The target is a DUF3768 domain-containing protein from Pedomonas sp.

Target sequence: MTRDLDDPAHKARIRELNDQLRQAPFDTSLGQVVLTTAVADFLQSAPELLPKEWLARRLFLLRALAAFDAFDENNDPHQEHDFGFFESWQRTFFFKIDYYDTAGRKGSSDPANPAVTCRVLTVGFPEDY

Starting binder sequence: MSEEIIRRLIEIAKTIRVPPALLDRDVPILVFVKLDDVEDSEDFIGGLVAIYIEWEVDEDGVVRRYVNIRGKRYPLN

Predicted structure:
């Protein structure tokens, strides 16, 4: 049985939810943000960081993520806005949004429906992909 | 950062669930916590602090959770 996932309105709803999470990664009601170990280590690699500097490094990364809008047919062929490469700290990162069910065990039955979906946004370096 | 604030962050971290699909990945969950009763200082920007939720699975398959607060780990019991 073919699902009606190619409906332009259904795809637009998925895209809107992904944009909301990417643009507000601080809001845990929209989803969870995870970092690869390499990115987490990179953000901690300055051992003399003041507390504000430690926080600011994460805020700057997430602000660059939130500002990303360079989707095109090569990097976003399905127009879901669920993946991209962005620049911060003179480095390239990727983000990727995965859709799990609310139990967090398997794929969501309907990514356009936040009531049955747990979104996880991963930030990593390209080599972590 | 005061002992009292660390205890508050640990209690908040206890409420944060790790999706089971992530348990075999090493991808700490980044969380920003806003504390309304603190002023800007060396510890906070607008009452905001970042923590990580981390975990380990031991050889018996037992999941142990931790909160990482600026590089120091605290167990979540």
């Amino acid at each position: 049985m073919t699902r009606d996932l190619d409906d332009p309105a259904h795809k637009a709803r998925i895209r809107e939810l992904n944009d909301q999470l990417r643009q507000a990664p601080f809001d845990t009601s929209l989803g969870q943000v995870v970092l690869t170990t390499a990115v987490a280590d990179f953000l901690q690699s300055a051992p003399e960081l003041l507390p504000k500097e430690w926080l600011a490094r994460r805020l700057f990364l997430l602000r660059a993520l939130a500002a990303f809008d360079a989707f095109d047919e090569n990097n976003d062929p399905h127009q879901e806005h669920d993946f991209g490469f962005f620049e911060s700290w003179q480095r390239t990162f990727f983000f990727k949004i995965d859709y799990y069910d609310t139990a967090g065990r398997k794929g969501s039955s309907d990514p356009a429906n936040p009531a049955v979906t747990c979104r996880v946004l991963t930030v990593g370096f390209p080599e972590d992909y | 950062m005061s002992e009292e604030i660390i205890r508050r962050l640990i209690e908040i971290a206890k409420t944060i669930r790790v999706p089971p699909a992530l348990l075999d990945r090493d991808v700490p969950i980044l969380v920003f916590v806003k504390l309304d009763d603190v002023e800007d200082s060396e510890d906070f920007i607008g009452g905001l602090v970042a923590i990580y939720i981390e975990w380990e699975v031991d050889e018996d398959g037992v999941v142990r959770r931790y909160v990482n607060i600026r590089g120091k780990r605290y167990p979540l019991n």

All structures and binding effects described here come from computation, and none is an experimental measurement.

## Mutant 1

With lysine in place of the binder's Arg17 and leucine in place of Ala21, predicted binding is weaker than for the starting design. Arg17, in a loop, hydrogen-bonds to the backbone of target Thr102 and Ala103. Lysine lacks the branched tip suited to such bridging and keeps only the backbone bond to target Gln32. Leu21 extends its contacts to target Arg105 and Lys106, but the starting design remains the running best.

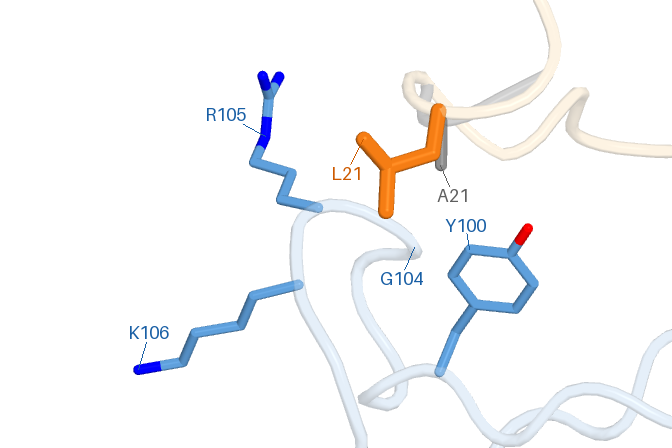
Leucine in place of Ala21 near target Tyr100, Gly104, Arg105 and Lys106, with the old side chain gray, the new one orange and target residues blue. The close-ups each come from a single predicted structure, whose polar contacts are dashed; the discussion ignores those that don't recur across predictions.

## Mutant 2

Threonine in place of Arg17 and glutamine in place of Asp26 give a binder expected to be much weaker. Threonine is too short to reach the backbone of target Thr102 and Ala103. Gln26, also in a loop, keeps its backbone bond to target Thr37 but loses the one that aspartate's side chain makes. Either loss may contribute.

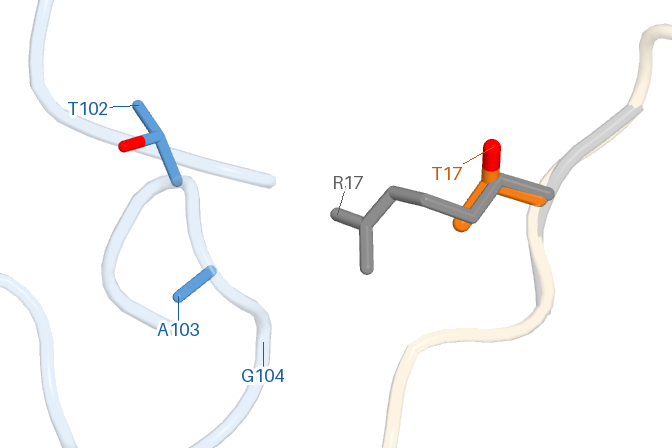
Threonine in place of Arg17, with target Thr102, Ala103 and Gly104.

## Mutant 3

Phenylalanine in place of Val27, with tryptophan in place of Phe32, is computed to be highly unfavorable. The model cannot place this binder reliably, so its contacts are unknown. Both positions lie on the binder's first strand, where Val27 touches target Val34 and Leu35, and Phe32 sits among target Phe26, Leu55, Arg58, Leu59 and Leu62. That largely hydrophobic pocket may lack room for tryptophan.

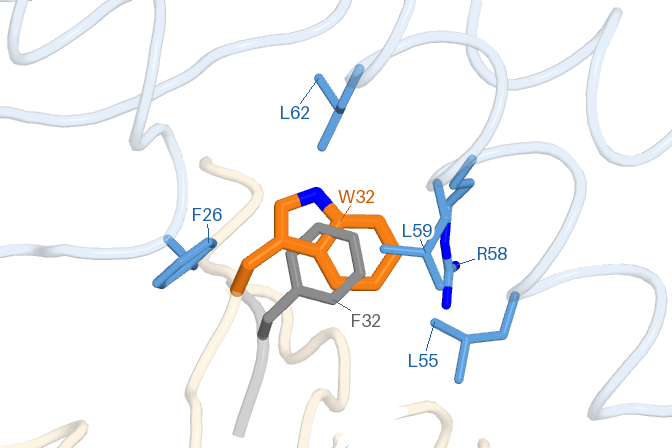
Tryptophan in place of Phe32, with target Phe26, Leu55, Arg58, Leu59 and Leu62.

## Mutant 4

With serine in place of Pro19 and phenylalanine in place of Val27, predicted binding is reduced. Pro19 rests against target Gln32 and Gly104, whereas serine only grazes the target, and the binder's nearby Arg17 loses its bonds to target Thr102 and Ala103. Phe27 adds contact with target Thr36 and Thr122, which may not make up for a shifted loop.

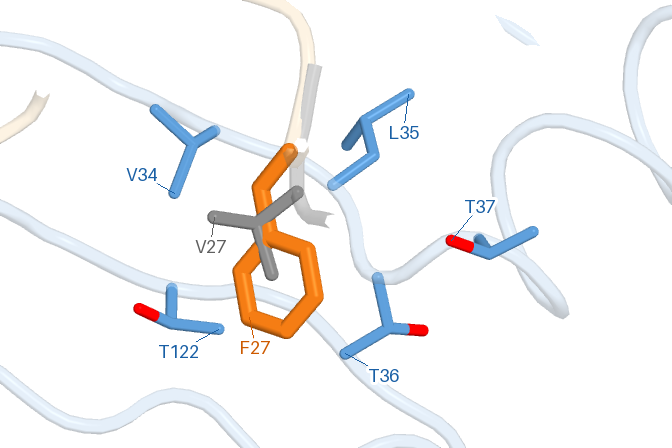
Phenylalanine in place of Val27, with target Val34, Leu35, Thr36 and Thr122.

## Mutant 5

Asparagine in place of Leu22 and tyrosine in place of Val49 are together expected to hurt badly. No dependable complex emerges, so any explanation is tentative. Leu22 reaches from the binder's loop to target Val120, a nonpolar partner poorly suited to an amide. Val49, on the second strand, only brushes target Leu55, and tyrosine adds considerable bulk there.

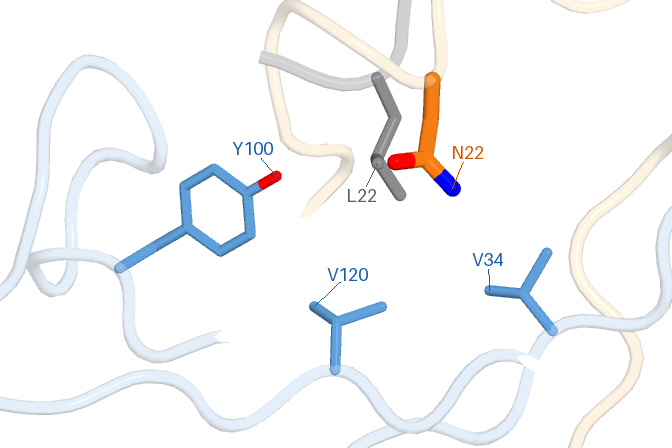
Asparagine in place of Leu22, with target Val34, Tyr100 and Val120.

## Mutant 6

This mutant has aspartate in place of Pro19 and serine in place of Pro28, and its predicted binding is much stronger. Asp19 keeps the contact with target Gly104, and Ser28 keeps the backbone hydrogen bond with target Leu35. Binder Leu22 now meets target Val34 and binder Val27 meets target Thr36, while contacts with target Pro51 and Lys52 are lost. Removing proline may let the first strand settle better against the target's strand, though neither replacement is tested alone. Both carry forward in the new running best.

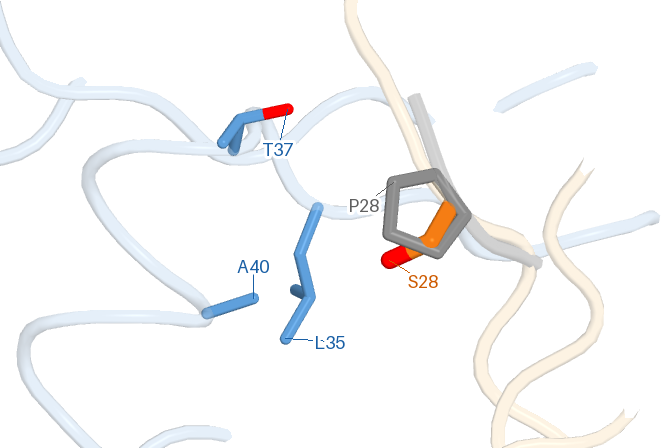
Serine in place of Pro28, with target Leu35, Thr37 and Ala40.

## Mutant 7

Lysine in place of Ala21 and arginine in place of Ile45 make for weaker predicted binding than the running best. Lys21 spreads along the target's loop and adds a hydrogen bond to the Arg105 backbone, but brings positive charge to an already basic patch. Arg45, in another binder loop, gives up most of isoleucine's contact with target Leu55. That nonpolar loss may outweigh the new bond.

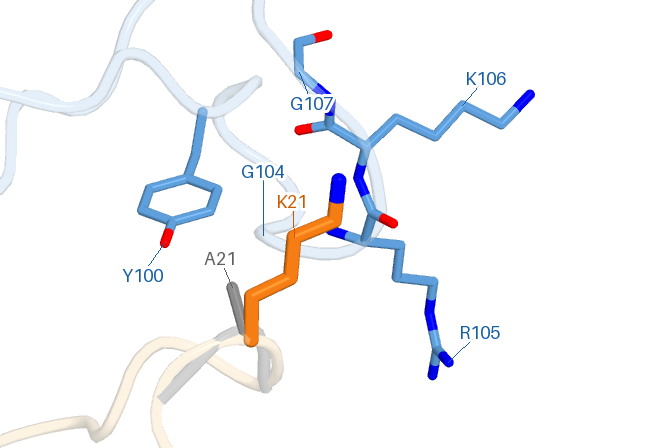
Lysine in place of Ala21, with target Tyr100, Gly104, Arg105 and Lys106.

## Mutant 8

With isoleucine in place of Leu22 and threonine in place of Ile29, the binder is expected to be far weaker. Its position on the target becomes uncertain. Both original side chains lie against target Val34, so a differently branched residue at 22 and a smaller, more polar one at 29 could uncover the same hydrophobic spot.

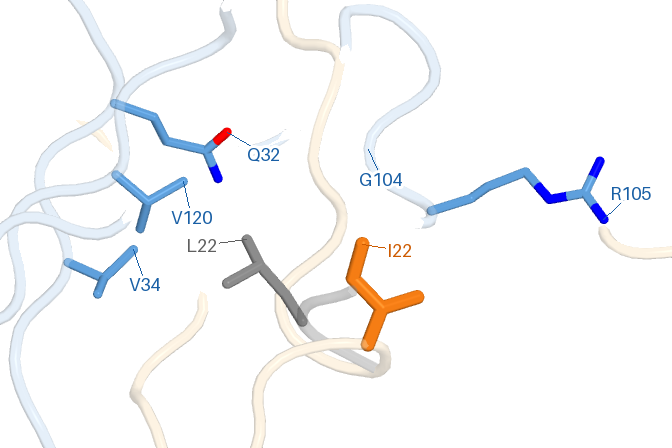
Isoleucine in place of Leu22, with target Gln32, Val34 and Val120.

## Mutant 9

Placing asparagine at both Phe32 and Asp43 is computed to be very unfavorable. Asn32 retains target Phe26 but loses Leu55, Arg58, Leu59 and Leu62. The binder's loop residue Asp43 has only a glancing contact with target Trp54 and Leu55, which disappears. The small, polar side chain in the hydrophobic pocket is the likelier cause.

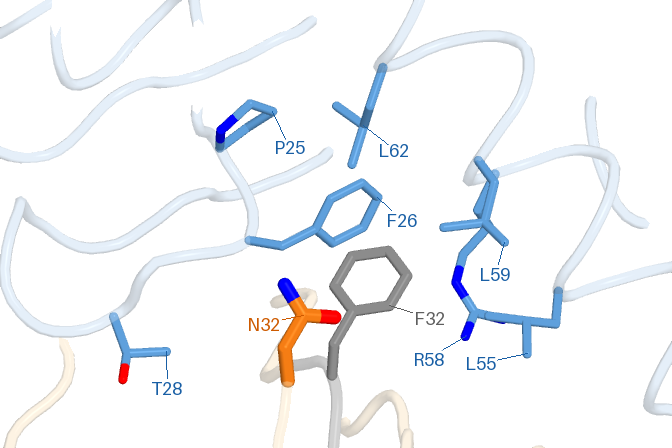
Asparagine in place of Phe32, with target Phe26, Leu55, Arg58, Leu59 and Leu62.

## Mutant 10

Predicted binding is reduced with valine in place of Phe32 and lysine in place of Tyr52. Valine reaches only target Phe26 and Leu59. Tyr52, on the binder's second strand, touches target Leu35, Ala40, Trp54 and Arg58 and hydrogen-bonds to that arginine. Lysine keeps just Ala40 and sets a positive charge beside Arg58. An underfilled pocket and charge repulsion are both plausible costs.

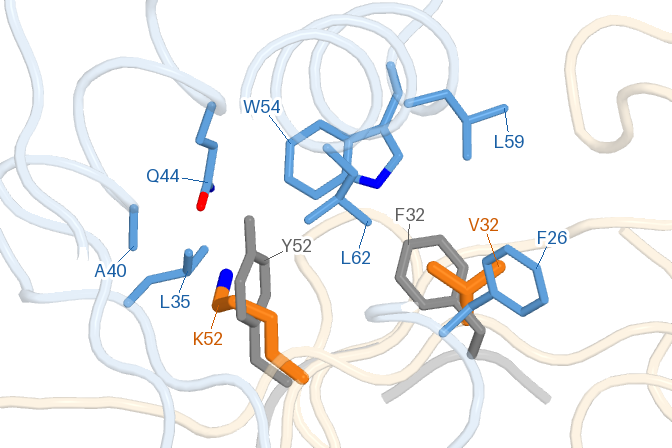
Valine in place of Phe32 and lysine in place of Tyr52, with target Phe26, Ala40, Trp54 and Leu59.

## Mutant 11

Lysine in place of Arg17, combined with valine in place of Leu30, is expected to give a much weaker binder. Lys17 loses arginine's bond to the target Ala103 backbone and bonds to target Gln32 through its own backbone. Val30 preserves the strand pairing with target Val33 and the contact with Leu35, but falls short of Arg58. Leucine's length may help link the target's strand and helix.

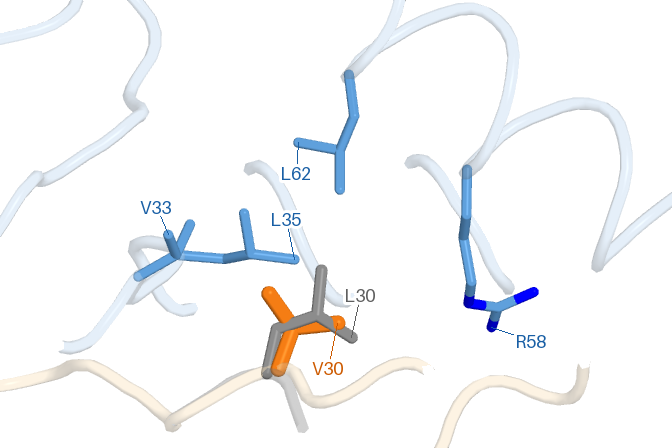
Valine in place of Leu30, with target Val33, Leu35, Arg58 and Leu62.

## Mutant 12

With arginine in place of Ile29 and phenylalanine in place of Ala50, predicted binding is far weaker. The model offers no trustworthy arrangement to inspect. Ile29 covers target Val34, while Ala50, on the second strand, lies close to target Trp54 and Arg58. A charge at the first site or a large ring at the second could disturb the fit.

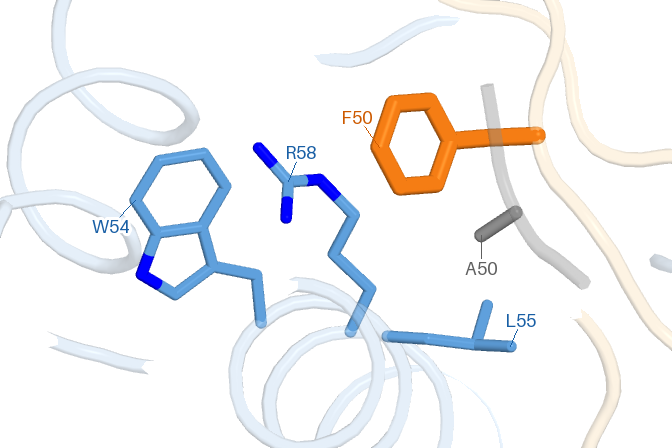
Phenylalanine in place of Ala50, with target Trp54, Leu55 and Arg58.

## Mutant 13

Threonine in place of Asp26 and tyrosine in place of Arg70 are jointly expected to hurt. Thr26 keeps the backbone bonds to target Thr37 but, like glutamine earlier, lacks the side-chain bond. Tyr70, in a loop, holds on to target Trp54 and adds Pro51, while binder Ala50 loses its bond to Trp54. The lost hydrogen bonds may count for more than the added surface.

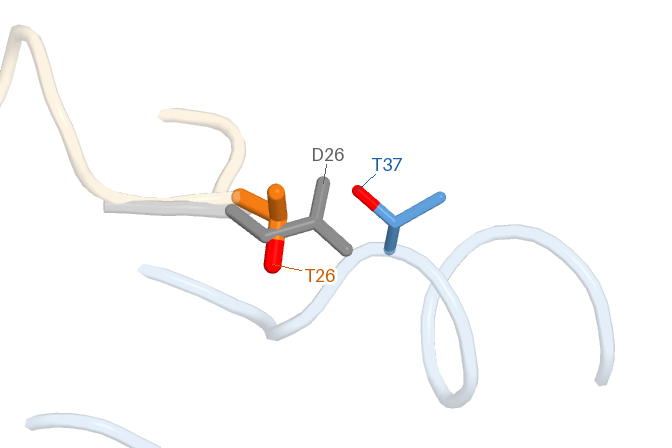
Threonine in place of Asp26, beside target Thr37.

## Mutant 14

With valine in place of Ser28 and glutamate in place of Tyr52, predicted binding is improved. Val28 keeps the backbone bond with target Leu35, and valine generally suits a strand. Glu52 gives up tyrosine's contacts with target Leu35 and Ala40, but stays against Trp54 and forms a salt bridge with Arg58. Binder Asn68 also gains a hydrogen bond to target Gln44 and contact with Trp54. Charge pairing would fit the opposite outcome with Lys52, though valine may share the credit. This mutant becomes the running best, with both replacements kept.

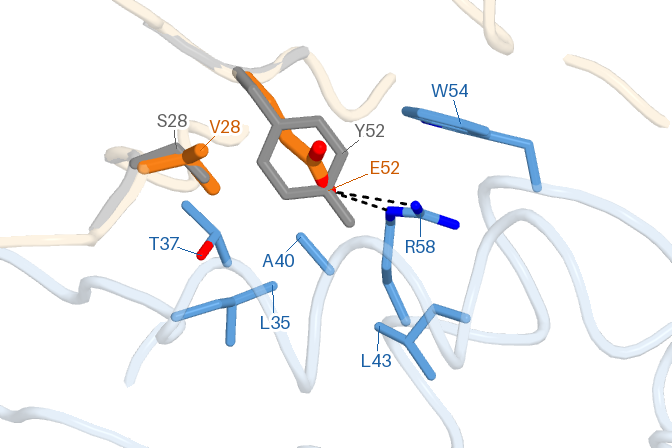
Glutamate in place of Tyr52 and valine in place of Ser28, with target Leu35, Ala40, Trp54 and Arg58.

## Mutant 15

Valine in place of Arg25 and histidine in place of Ile29 leave predicted binding greatly reduced against the new running best. Arg25 hydrogen-bonds from the binder's loop to target Thr122, which valine's side chain cannot do. His29 adds a bond to target Gln32, but binder Ala50 and Asn68 lose theirs to target Trp54 and Gln44. Those distant losses suggest a broader shift of the interface.

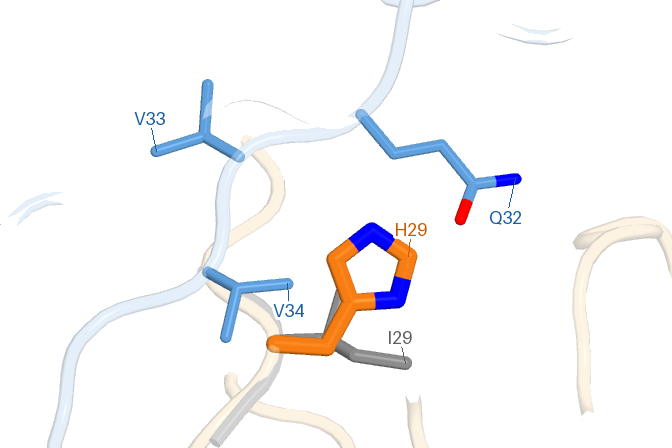
Histidine in place of Ile29, with target Gln32, Val33 and Val34.

## Mutant 16

Serine in place of Pro20, alongside threonine in place of Asp26, is computed to be unfavorable. Ser20 trades proline's contact with target Gly104 and Arg105 for a hydrogen bond to the Gly104 backbone. Thr26 again lacks the side-chain bond to target Thr37. That loss is shared by every mutant at position 26, which suggests aspartate matters.

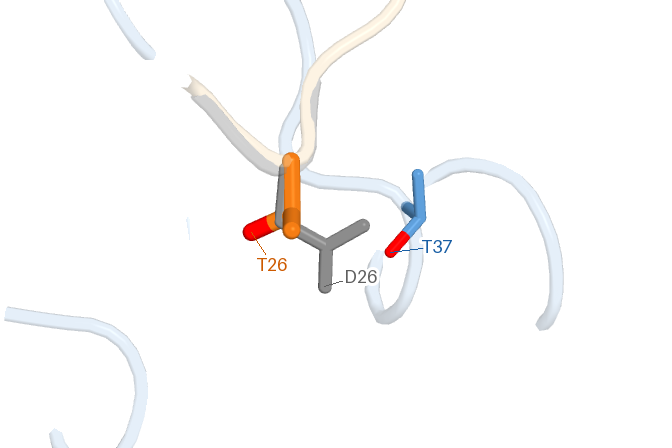
Threonine in place of Asp26, with target Thr37.

## Mutant 17

A much weaker binder is expected with phenylalanine in place of Val27 and leucine in place of Phe32. Phe27 again reaches target Thr122, but binder Arg25 loses its hydrogen bond to that residue, perhaps displaced by the ring. Leu32 keeps target Phe26, Leu59 and Leu62 and loses Leu55, so hydrophobic character alone may be insufficient in this pocket.

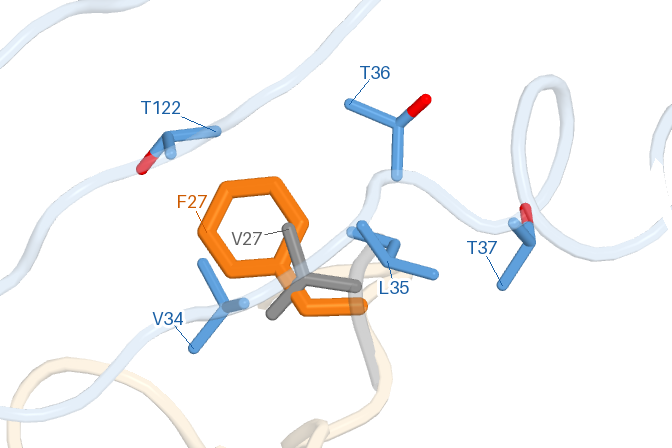
Phenylalanine in place of Val27, with target Val34, Leu35, Thr36 and Thr122.

## Mutant 18

With alanine in place of Leu22 and proline in place of Asp43, predicted binding is much weaker. Alanine loses leucine's contact with target Val34 and finds no lasting substitute. Pro43 skims target Leu55 much as aspartate does, though it may constrain its loop. The contacts point mainly to position 22, where asparagine and isoleucine also accompany large losses.

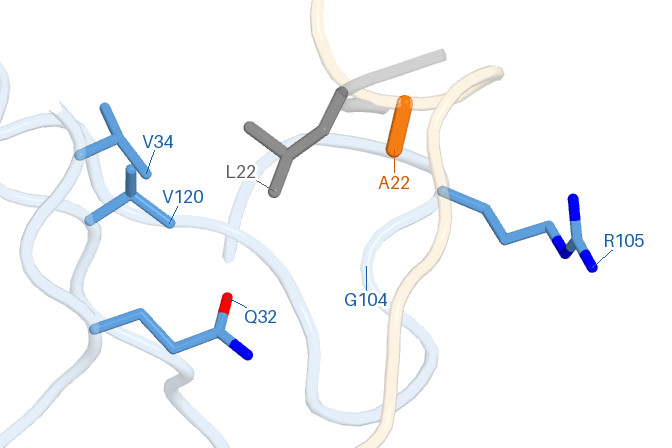
Alanine in place of Leu22, with target Gln32, Val34 and Val120.

## Mutant 19

Glutamate in place of Asp19 and phenylalanine in place of Leu30 are together expected to hurt severely. Glu19 exchanges contact with target Gly104 for a salt bridge with Arg105. Phe30 meets target Trp54, but loses Leu35, Arg58, Leu62 and the backbone bond with Val33. The ring probably fits too poorly to preserve the strand pairing, and the running best stands.

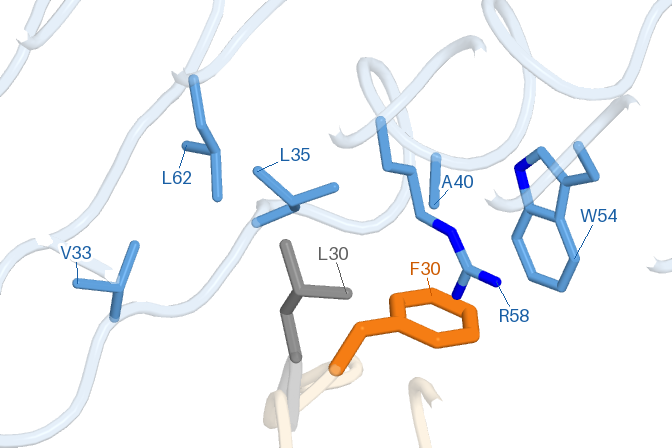
Phenylalanine in place of Leu30, with target Val33, Leu35, Trp54, Arg58 and Leu62.

## The resulting design

Mutant 14 is the best overall, with aspartate in place of Pro19, valine in place of Pro28 and glutamate in place of Tyr52. Its interface is modelled with confidence, and its predicted binding is much stronger than that of the starting design.

Final binder sequence: MSEEIIRRLIEIAKTIRVDPALLDRDVVILVFVKLDDVEDSEDFIGGLVAIEIEWEVDEDGVVRRYVNIRGKRYPLN

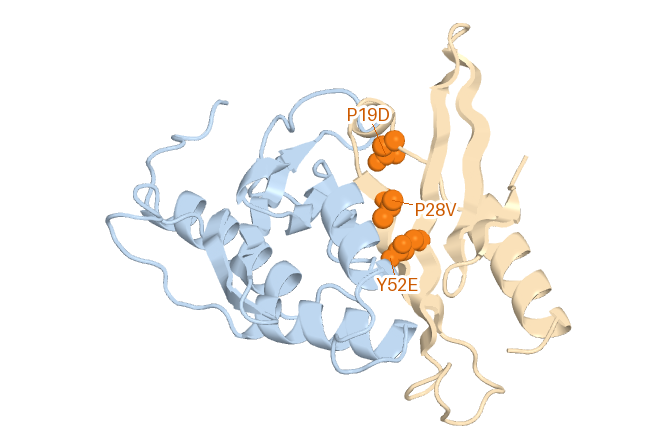
The whole final complex, with the target pale blue, the binder pale orange and the side chains that differ from the start as orange spheres.

## What the predictions favor

Every mutant carries a pair of replacements, so preferences at single positions are inferences. The predictions favor a binder strand paired with target Val33 and Leu35, with valine at binder positions 27 and 28, isoleucine at 29 and leucine at 30. Binder Phe32 suits the pocket formed by target Phe26, Leu55, Leu59 and Leu62, and binder Leu22 covers target Val34. Larger, smaller or more polar residues at 22, 30 and 32 all accompany weaker predicted binding.

Around this core, the predictions favor matched polar partners: binder Asp26 with target Thr37, Arg25 with target Thr122, Glu52 with target Arg58 and Asn68 with target Gln44. Binder Asp19, Pro20 and Ala21 follow the target's loop at Gly104. Arg17 is worth keeping, although it has no steady contact in the final model.

The predictions argue against proline at binder position 28, positive charge at 52, polar residues at 29 and added bulk at 21, 27 or 50. New peripheral contacts repeatedly come with weaker predicted binding when a hydrogen bond or hydrophobic contact is lost elsewhere.